User: The target is FAD assembly factor SdhE from unclassified Candidatus Kentron, and the binder is an antibody Fv.

Target sequence: MNEYAKLEWRCRRGMRELDLLLGRFLKSQYNSLTDVDRDLFTQFLEEPNEKIMACLLGNAIPDDRYTDLIERIRAHGVVAST

Starting design: VH: QVQLQESGPGLVKPSETLSLTCTVSGFSVSDDNQHWVRQAPGKGLEWLGVILQSGNTLYNTPFTSRLTISVDTSKNQFSLKLSSVTAADTAVYYCARDIAGQGLHWGQGTLVTVSS VL: EIVLTQSPDFQSVTPKEKVTITCRASQSVGTYLHWYQQKPDQSPKLLIKHASTLESGIPSRFSGSGSGTDFTLTINSLEAEDAATYYCQQSDEVPFTFGQGTKLEIK

Structure prediction before any mutation:
């Protein structure tokens, strides 16, 4: 589980709402991610916190490559919050 | 307010297990990532590992076979066990708190000497 | 793993002078680079987080700059109490790594 733990490490951004959203997504969707999805998620997590927050919590229009990923993160972070 | 305090034996015999505990206050041990770092006398800093909020661990490569980091949420503590120690493991051991990789907040450190 | 190389290893400095310490990473760490001060027989103390953000309670004479691979810690008017060893540390990638340290002494 070093791969999961490394992703979990990178999901901690120091911003409460972003940390919850990314953490819930990773926990619920990790087993369904293909290698391509995991690579894309890793690339997204390399973006600045400001950009990630704007895409996930705001209304910023993401790069085309992230569009499906961002929709998945939003969908699974919101559904898991109760 | 936020405090971390290391405790444990200052002397450990070669081949035995070094065991340390970090008691935290001002935050829950389960809220953040908890690290162990050491410093051999007169030397630089060496990161040993982290226990994540989930309970998952990541260890520095040289220590993967000997190091265990664990948490006890009921006591607000996390601990380190390093097996099969040698004189090379003599160091000051620090516990440290980390919020999302935005820097470490350190305990006071405790010297552990490995000697027969 | 990411190697951090500090310069200089040692510097003897006159009070009130400006001091610059550099840290070079073997690959980009973005802005996930932190600076610590360690006085003799003490634990490291966080000075600068995230390349350039001053930690609460740290005097404003300390500043940090840089991104990617090249980072700088600056002390704009050295005080006697600033005699210490300074370390950079990256948190972009596990394992965390530290620079070898820069020891500052007062002339």
């Amino acid at each position: 589980m070093n791969e999961y733990a490394k992703l979990e490490w990178r999901c901690r951004r120091g911003m409460r709402e972003l940390d919850l959203l990314l953490g819930r997504f990773l926990k619920s969707q990790y087993n369904s991610l293909t290698d391509v999805d995991r690579d894309l998620f890793t690339q997204f997590l390399e973006e600045p916190n400001e950009k990630i927050m704007a895409c996930l919590l705001g209304n910023a229009i993401p790069d085309d490559r992230y569009t499906d990923l961002i929709e998945r993160i939003r969908a699974h972070g919101v559904v898991a919050s109760t | 307010q936020v405090q971390l305090q290391e405790s444990g034996p200052g002397l450990v015999k070669p081949s035995e297990t070094l065991s340390l505990t970090c008691t935290v206050s001002g935050f829950s041990v389960s809220d953040d990532n908890q690290h162990w770092v050491r410093q051999a006398p007169g030397k630089g800093l060496e990161w040993l590992g982290v226990i994540l909020q989930s309970g998952n661990t990541l260890y520095n490569t040289p220590f993967t076979s000997r190091l265990t980091i664990s948490v006890d949420t009921s006591k607000n503590q996390f601990s380190l066990k390093l097996s099969s120690v040698t004189a090379a493991d003599t160091a000051v051991y620090y516990c440290a708190r980390d919020i999302a990789g935005q820097g470490l907040h350190w305990g006071q450190g405790t010297l552990v000497t490995v000697s027969s | 793993e990411i190697v951090l190389t500090q310069s200089p290893d040692f510097q003897s400095v006159t009070p009130k002078e400006k001091v610059t310490i550099t840290c070079r990473a073997s690959q980009s760490v973005g802005t996930y680079l932190h600076w610590y001060q360690q006085k003799p027989d003490q634990s490291p103390k966080l000075l600068i987080k995230h390349a350039s953000t001053l930690e609460s309670g740290i005097p404003s004479r300390f500043s940090g700059s840089g991104s990617g691979t090249d980072f700088t810690l600056t002390i704009n008017s050295l005080e006697a109490e600033d005699a210490a060893t300074y370390y950079c540390q990256q948190s972009d990638e596990v394992p965390f790594t530290f620079g070898q340290g820069t020891k500052l002494e007062i002339k």

How does this design sit on the target?

Expert: It covers a helix near the target's N-terminus and the loop that follows. VH N33, VH D98 and VL F96 surround target W9. VH L52 lies against target A5 and E8, VH L58 against A5 and K6, and VH S54 and N56 hydrogen-bond to target E8. Among the target's arginines, R10 pairs with VL D92, R12 meets VH Q53 and A100, and R13 hydrogen-bonds to VL Y32.

Numbering runs sequentially along each chain, without an antibody scheme. All structures and binding effects here are computed, not measured.

User: What does VH G101->R do? This CDR-H3 glycine only grazes target W9.

Expert: It is predicted to boost binding, and this design becomes the running best. The arginine rests against target W9 and R12 and hydrogen-bonds to the R10 backbone, while VH N33, D98 and A100 lose their packing. Its reach and hydrogen-bond donors probably outweigh the cost of approaching the positive target R10 and R13.

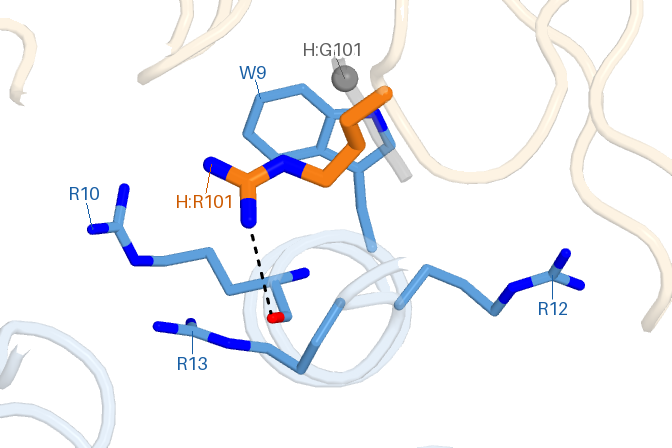
VH G101->R beside target W9, R10, R12 and R13, with the old side chain gray, the new one orange and target residues blue. Each close-up shows one of several predicted models, with close polar atoms joined by dashes; the text counts only contacts that most of the models share.

User: And VL E93->P, where the CDR-L3 glutamate brushes target W9 and R10?

Expert: Predicted binding is about the same, so the running best stands. Proline makes no lasting contact. VH N33, H35 and D98 gain packing against target W9, while VL D92 loses its backbone hydrogen bond to target R10, changes that may cancel.

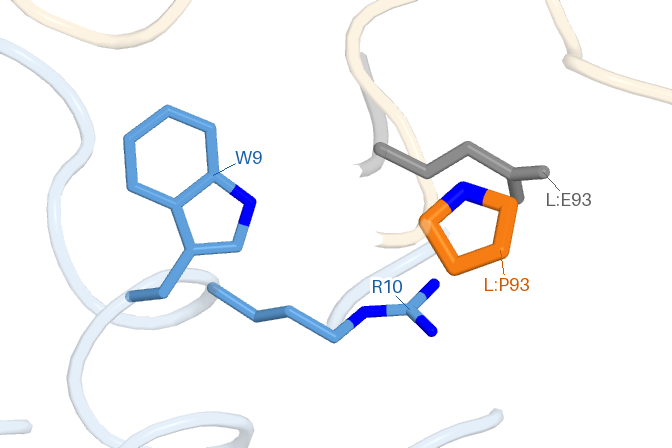
VL E93->P with target W9 and R10.

User: VH R101 touches target W9, R12 and the R10 backbone, close to positive charges. What about VH R101->E?

Expert: This design is predicted to bind far worse, and arginine stays. No reliable pose emerges, so there are no contacts to interpret. Glutamate's charge looks complementary, but it is shorter and cannot donate a hydrogen bond to the target backbone, which may matter more.

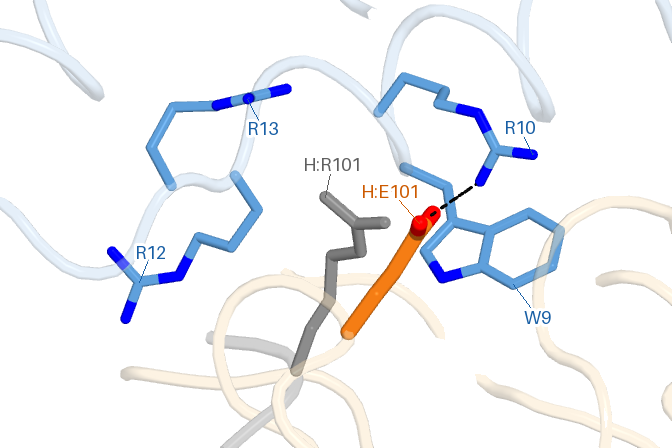
VH R101->E with target W9, R10, R12 and R13.

User: Back at VL E93, on the fringe of target W9 and R10, how does VL E93->R fare?

Expert: Affinity is expected to stay roughly level, and the mutation is not kept. Arginine brings a like charge near target R10, and VH H35 gains contact with target W9. Tolerance of both proline and a charge reversal suggests that this side chain contributes little.

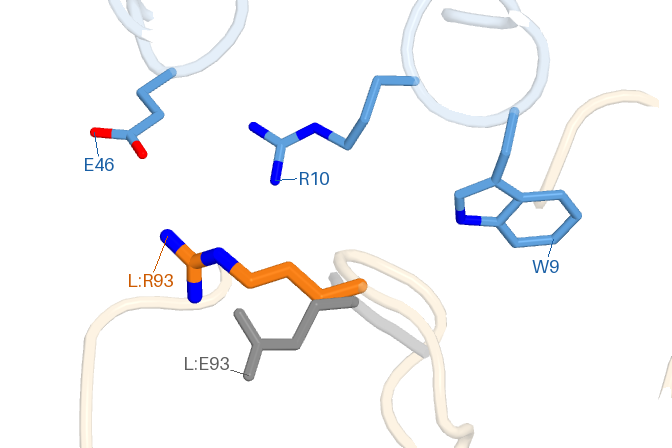
VL E93->R with target W9, R10 and E46.

User: VH Y59 in CDR-H2 hardly reaches target M1. What happens with VH Y59->F?

Expert: Little change in binding is predicted, so tyrosine remains. Phenylalanine has no consistent target contact, and the missing hydroxyl is probably too peripheral to matter.

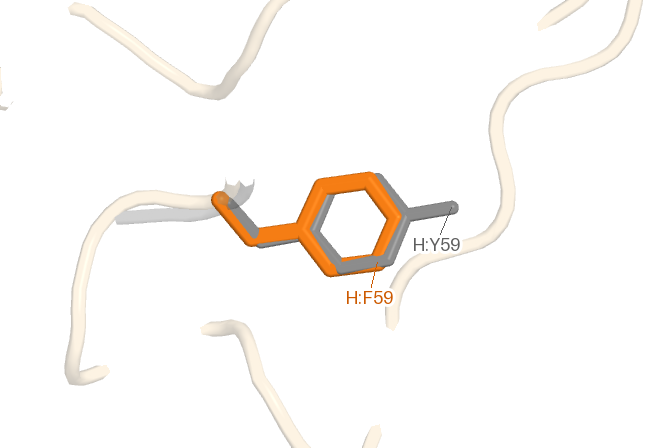
VH Y59->F, with no target residue near enough to draw.

User: Its neighbor VH L58 lies against target M1, A5 and K6 in the running best. What about VH L58->I?

Expert: The design is predicted to bind about equally well, and leucine is retained. Isoleucine keeps target A5 and K6 but loses M1. Either aliphatic shape seems adequate for this part of the helix.

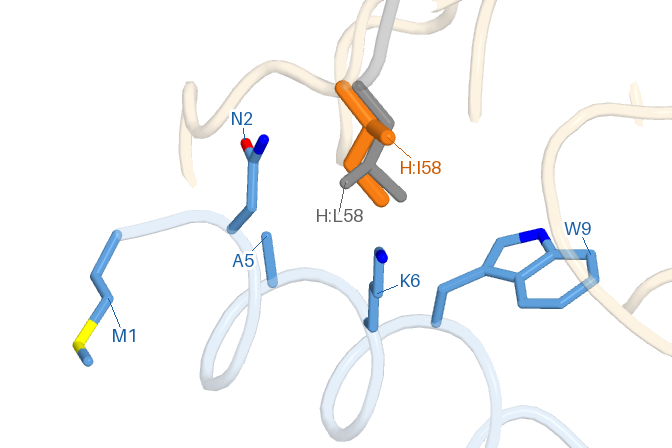
VH L58->I with target M1, N2, A5, K6 and W9.

User: What does VH A100->G do? The alanine now only skims target R12, R13, G14 and D19.

Expert: It leaves expected affinity essentially unchanged, and the running best keeps alanine. Glycine still lightly touches target R12, R13 and G14, so the methyl group apparently adds little against this loop.

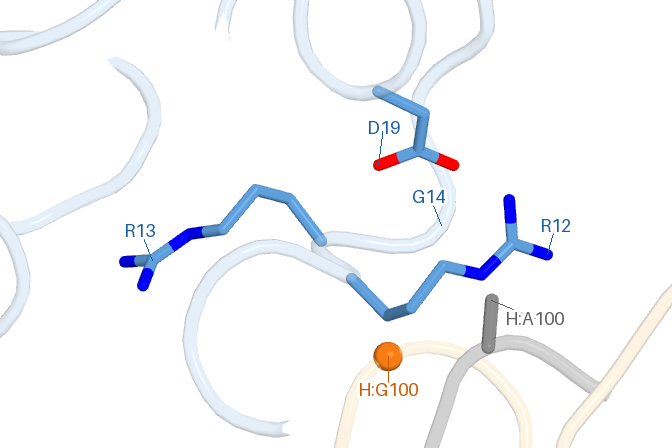
VH A100->G with target R12, R13, G14 and D19.

User: VH S54 hydrogen-bonds to target E8. How does VH S54->K compare?

Expert: The mutation is predicted to diminish binding and is dropped. Lysine loses that bond, forms no salt bridge with target E8 and ends up near target K27. A short hydroxyl seems to suit the spacing, whereas the long, positive side chain probably meets repulsion.

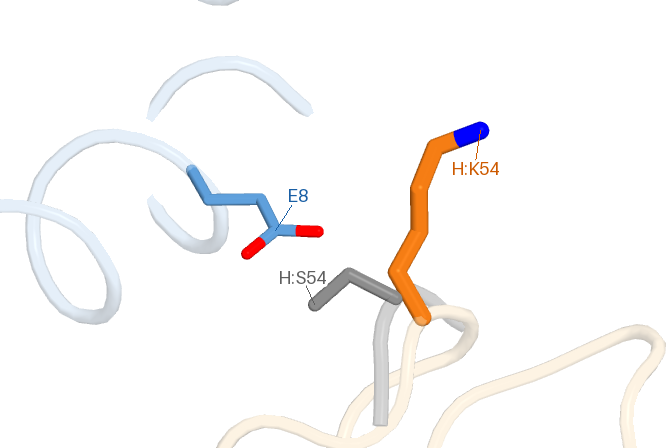
VH S54->K with target E8.

User: And VH N33->Q in CDR-H1, where asparagine now has only marginal contact with target W9?

Expert: No real shift in affinity is expected, so asparagine stays. Glutamine merely grazes target W9 and R12, though VL V94 gains contact with target K6. The extra methylene seems to find no firm partner.

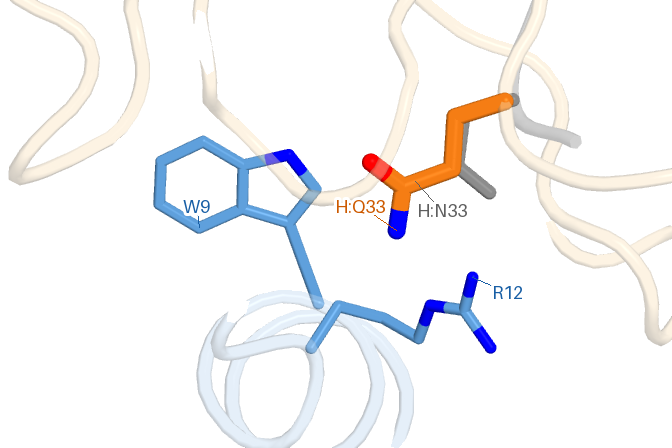
VH N33->Q with target W9 and R12.

User: VL D92 holds target R10 through a salt bridge and a hydrogen bond from its own backbone. What about VL D92->F?

Expert: Binding is predicted to be comparable, and the running best is unchanged. Both links to target R10 disappear, and the ring settles against target E46. The new packing may compensate, or the salt bridge may be worth less than it appears.

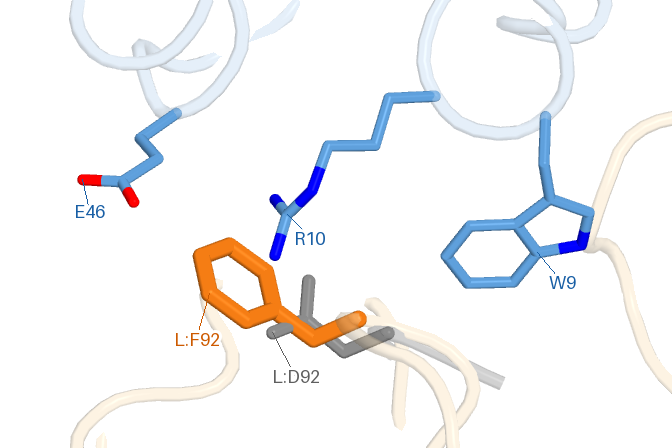
VL D92->F with target W9, R10 and E46.

User: VL S91 in CDR-L3 makes only glancing contact with target W9. What does VL S91->V do?

Expert: It is expected to enhance affinity, and it joins VH R101 in the running best. The valine's backbone hydrogen-bonds to target W9. VH H35 and D98 also gain packing on that tryptophan, and VH R101 bonds to its backbone. In exchange, VH Q53 loses its bond to target R12 and VL V94 its contact with target W9. Since valine's side chain cannot hydrogen-bond, its branched shape probably helps by seating the loop around the tryptophan.

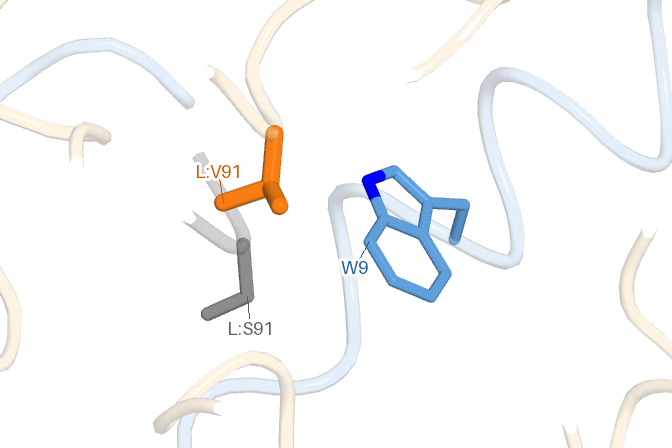
VL S91->V with target W9.

User: In this running best, VH D32 forms a salt bridge with target R12. How about VH D32->Y?

Expert: That design is predicted to bind worse, so aspartate stays. Tyrosine finds no stable contact. VH Q53 regains its bond to target R12, but VH R101 loses its bonds to the backbone of target W9 and R12. The salt bridge may both attract the target loop and hold it in place for those bonds.

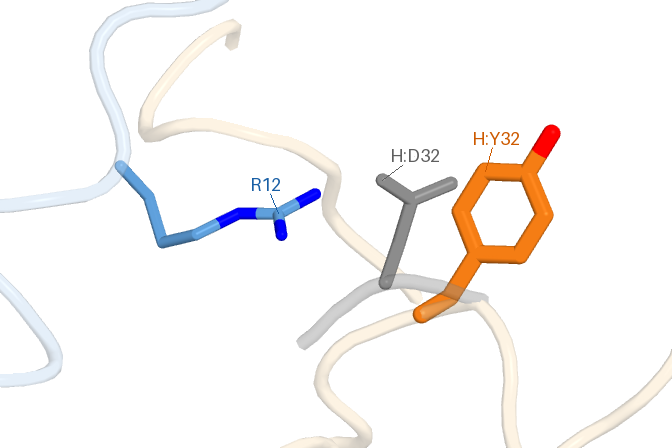
VH D32->Y with target R12.

User: VH D98 in CDR-H3 rests against target W9. What follows from VH D98->I?

Expert: It is expected to reduce affinity sharply and is not carried forward. Isoleucine still touches target W9, but the pose moves. VH R101 loses its packing on target W9 and its bonds to the W9 and R12 backbone. VH A100 now meets target W9, and the VH D31 backbone bonds to target R12, apparently without making up the loss. Aspartate may help position VH R101 in a way a hydrophobic residue cannot.

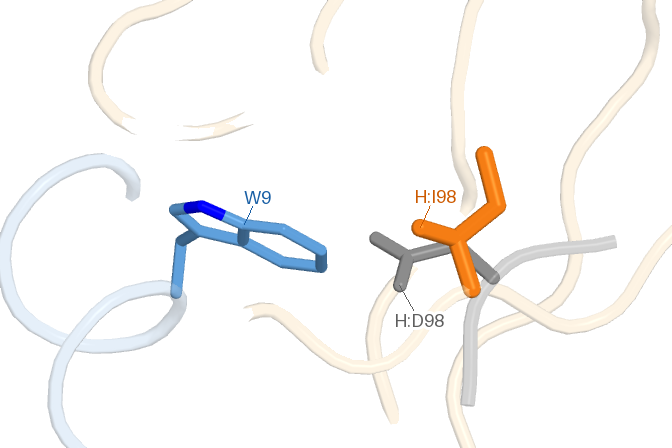
VH D98->I with target W9.

User: VH R101 currently lies along target W9 and R10 and bonds to the backbone of W9 and R12. What about VH R101->Y?

Expert: Tyrosine is predicted to diminish binding greatly, so arginine is kept. The variant has no dependable pose to explain why. Together with the glycine and glutamate results, this suggests that the site favors a long, flexible side chain with several hydrogen-bond donors, and that bulk alone is insufficient.

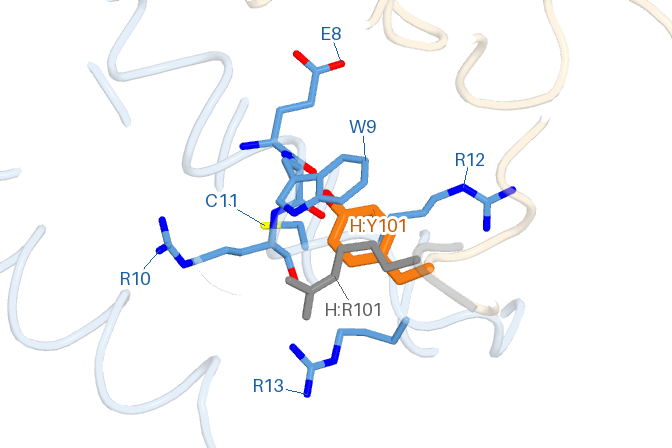
VH R101->Y laid onto the earlier design's pose, with target E8, W9, R10, C11, R12 and R13.

User: VL F96 in CDR-L3 also sits against target W9. How does VL F96->I fare?

Expert: This design is predicted to bind better and becomes the running best. Isoleucine keeps the contact with target W9 and VL V94 regains it, while VH L52 and D98 lose theirs. A smaller aliphatic residue may let CDR-L3 fit the indole ring more closely, though the contacts alone do not settle the reason.

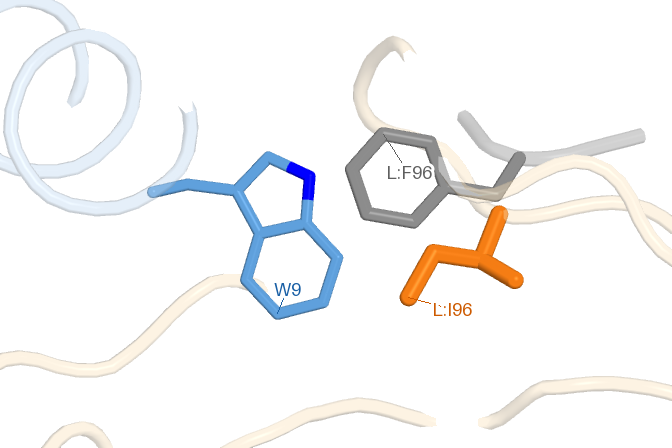
VL F96->I with target W9.

User: VH A100 now leans on target R12. What does VH A100->D do?

Expert: The mutation is expected to reduce affinity, so alanine remains. Aspartate forms a salt bridge with target R12 and touches G14, but it approaches the negative target D19, and VH D32 loses its own bridge to that arginine. The likely net effect is one salt bridge traded for another, with added repulsion.

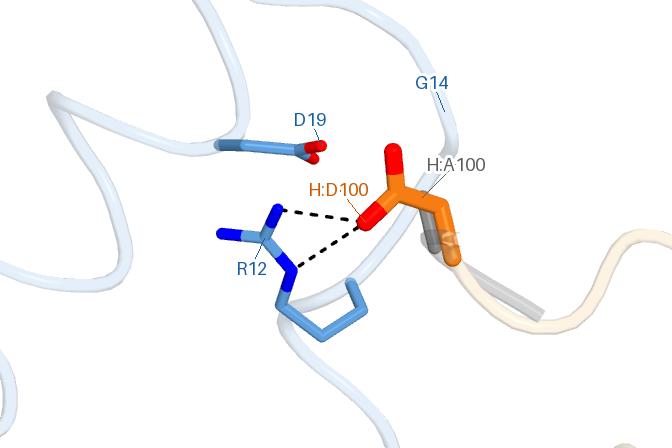
VH A100->D with target R12, G14 and D19.

User: And VH L52->F, where leucine covers target A5 and E8?

Expert: With phenylalanine the design is predicted to bind worse, and leucine stays. The ring keeps both contacts and adds target W9. VH D98 also gains target W9 and VL V94 gains target K6, but VL Y32 loses a hydrogen bond to target N49. The larger ring may nudge the interface out of register, although the contacts give no clear explanation.

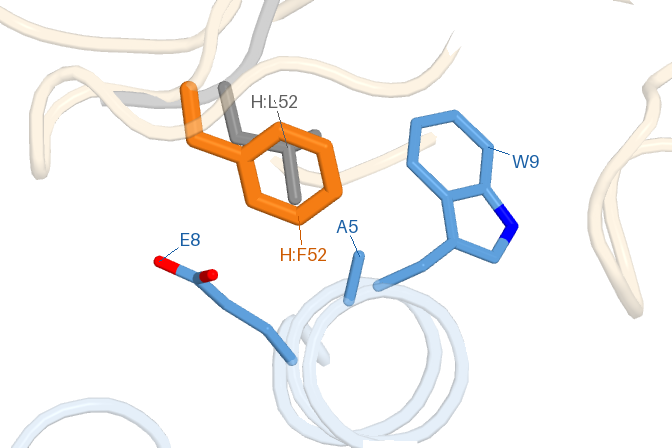
VH L52->F with target A5, E8 and W9.

User: Which design ranks highest overall?

Expert: The one carrying VH G101->R, VL S91->V and VL F96->I. It is predicted to bind far better than the starting design, with moderate confidence in the modelled interface.

Final design: VH: QVQLQESGPGLVKPSETLSLTCTVSGFSVSDDNQHWVRQAPGKGLEWLGVILQSGNTLYNTPFTSRLTISVDTSKNQFSLKLSSVTAADTAVYYCARDIARQGLHWGQGTLVTVSS VL: EIVLTQSPDFQSVTPKEKVTITCRASQSVGTYLHWYQQKPDQSPKLLIKHASTLESGIPSRFSGSGSGTDFTLTINSLEAEDAATYYCQQVDEVPITFGQGTKLEIK

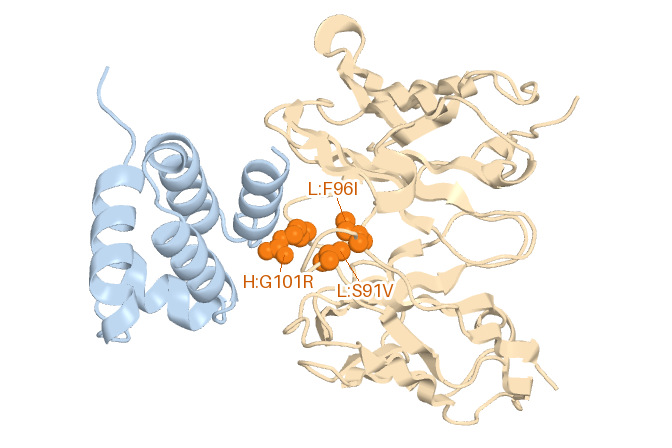
The whole final complex, with the target pale blue, the binder pale orange and side chains that differ from the start as orange spheres.

User: What does this target want from a binder?

Expert: The predictions favor a close fit around target W9 and hydrogen bonds to the nearby backbone. Arginine at VH 101 supplies both, reaching the backbone of target W9, R10 and R12 in the final design. Compact, branched hydrophobic residues suit VL 91 and VL 96, which line the tryptophan along with VL V94 and VH H35. Around this core, the predictions favor aspartate at VH 32 to pair with target R12, aspartate at VH 98, a short hydrogen-bonding residue at VH 54 for target E8, leucine at VH 52, and a small, neutral residue at VH 100. VH 33, 58 and 59 and VL 92 and 93 tolerate the substitutions tried, without predicted gain.

They disfavor choosing residues on charge alone, as with glutamate at VH 101, aspartate at VH 100 or lysine at VH 54. They also argue against isoleucine at VH 98 and the aromatic replacements at VH 32, 52 and 101, and more generally against disturbing the bonds between VH R101 and the target backbone.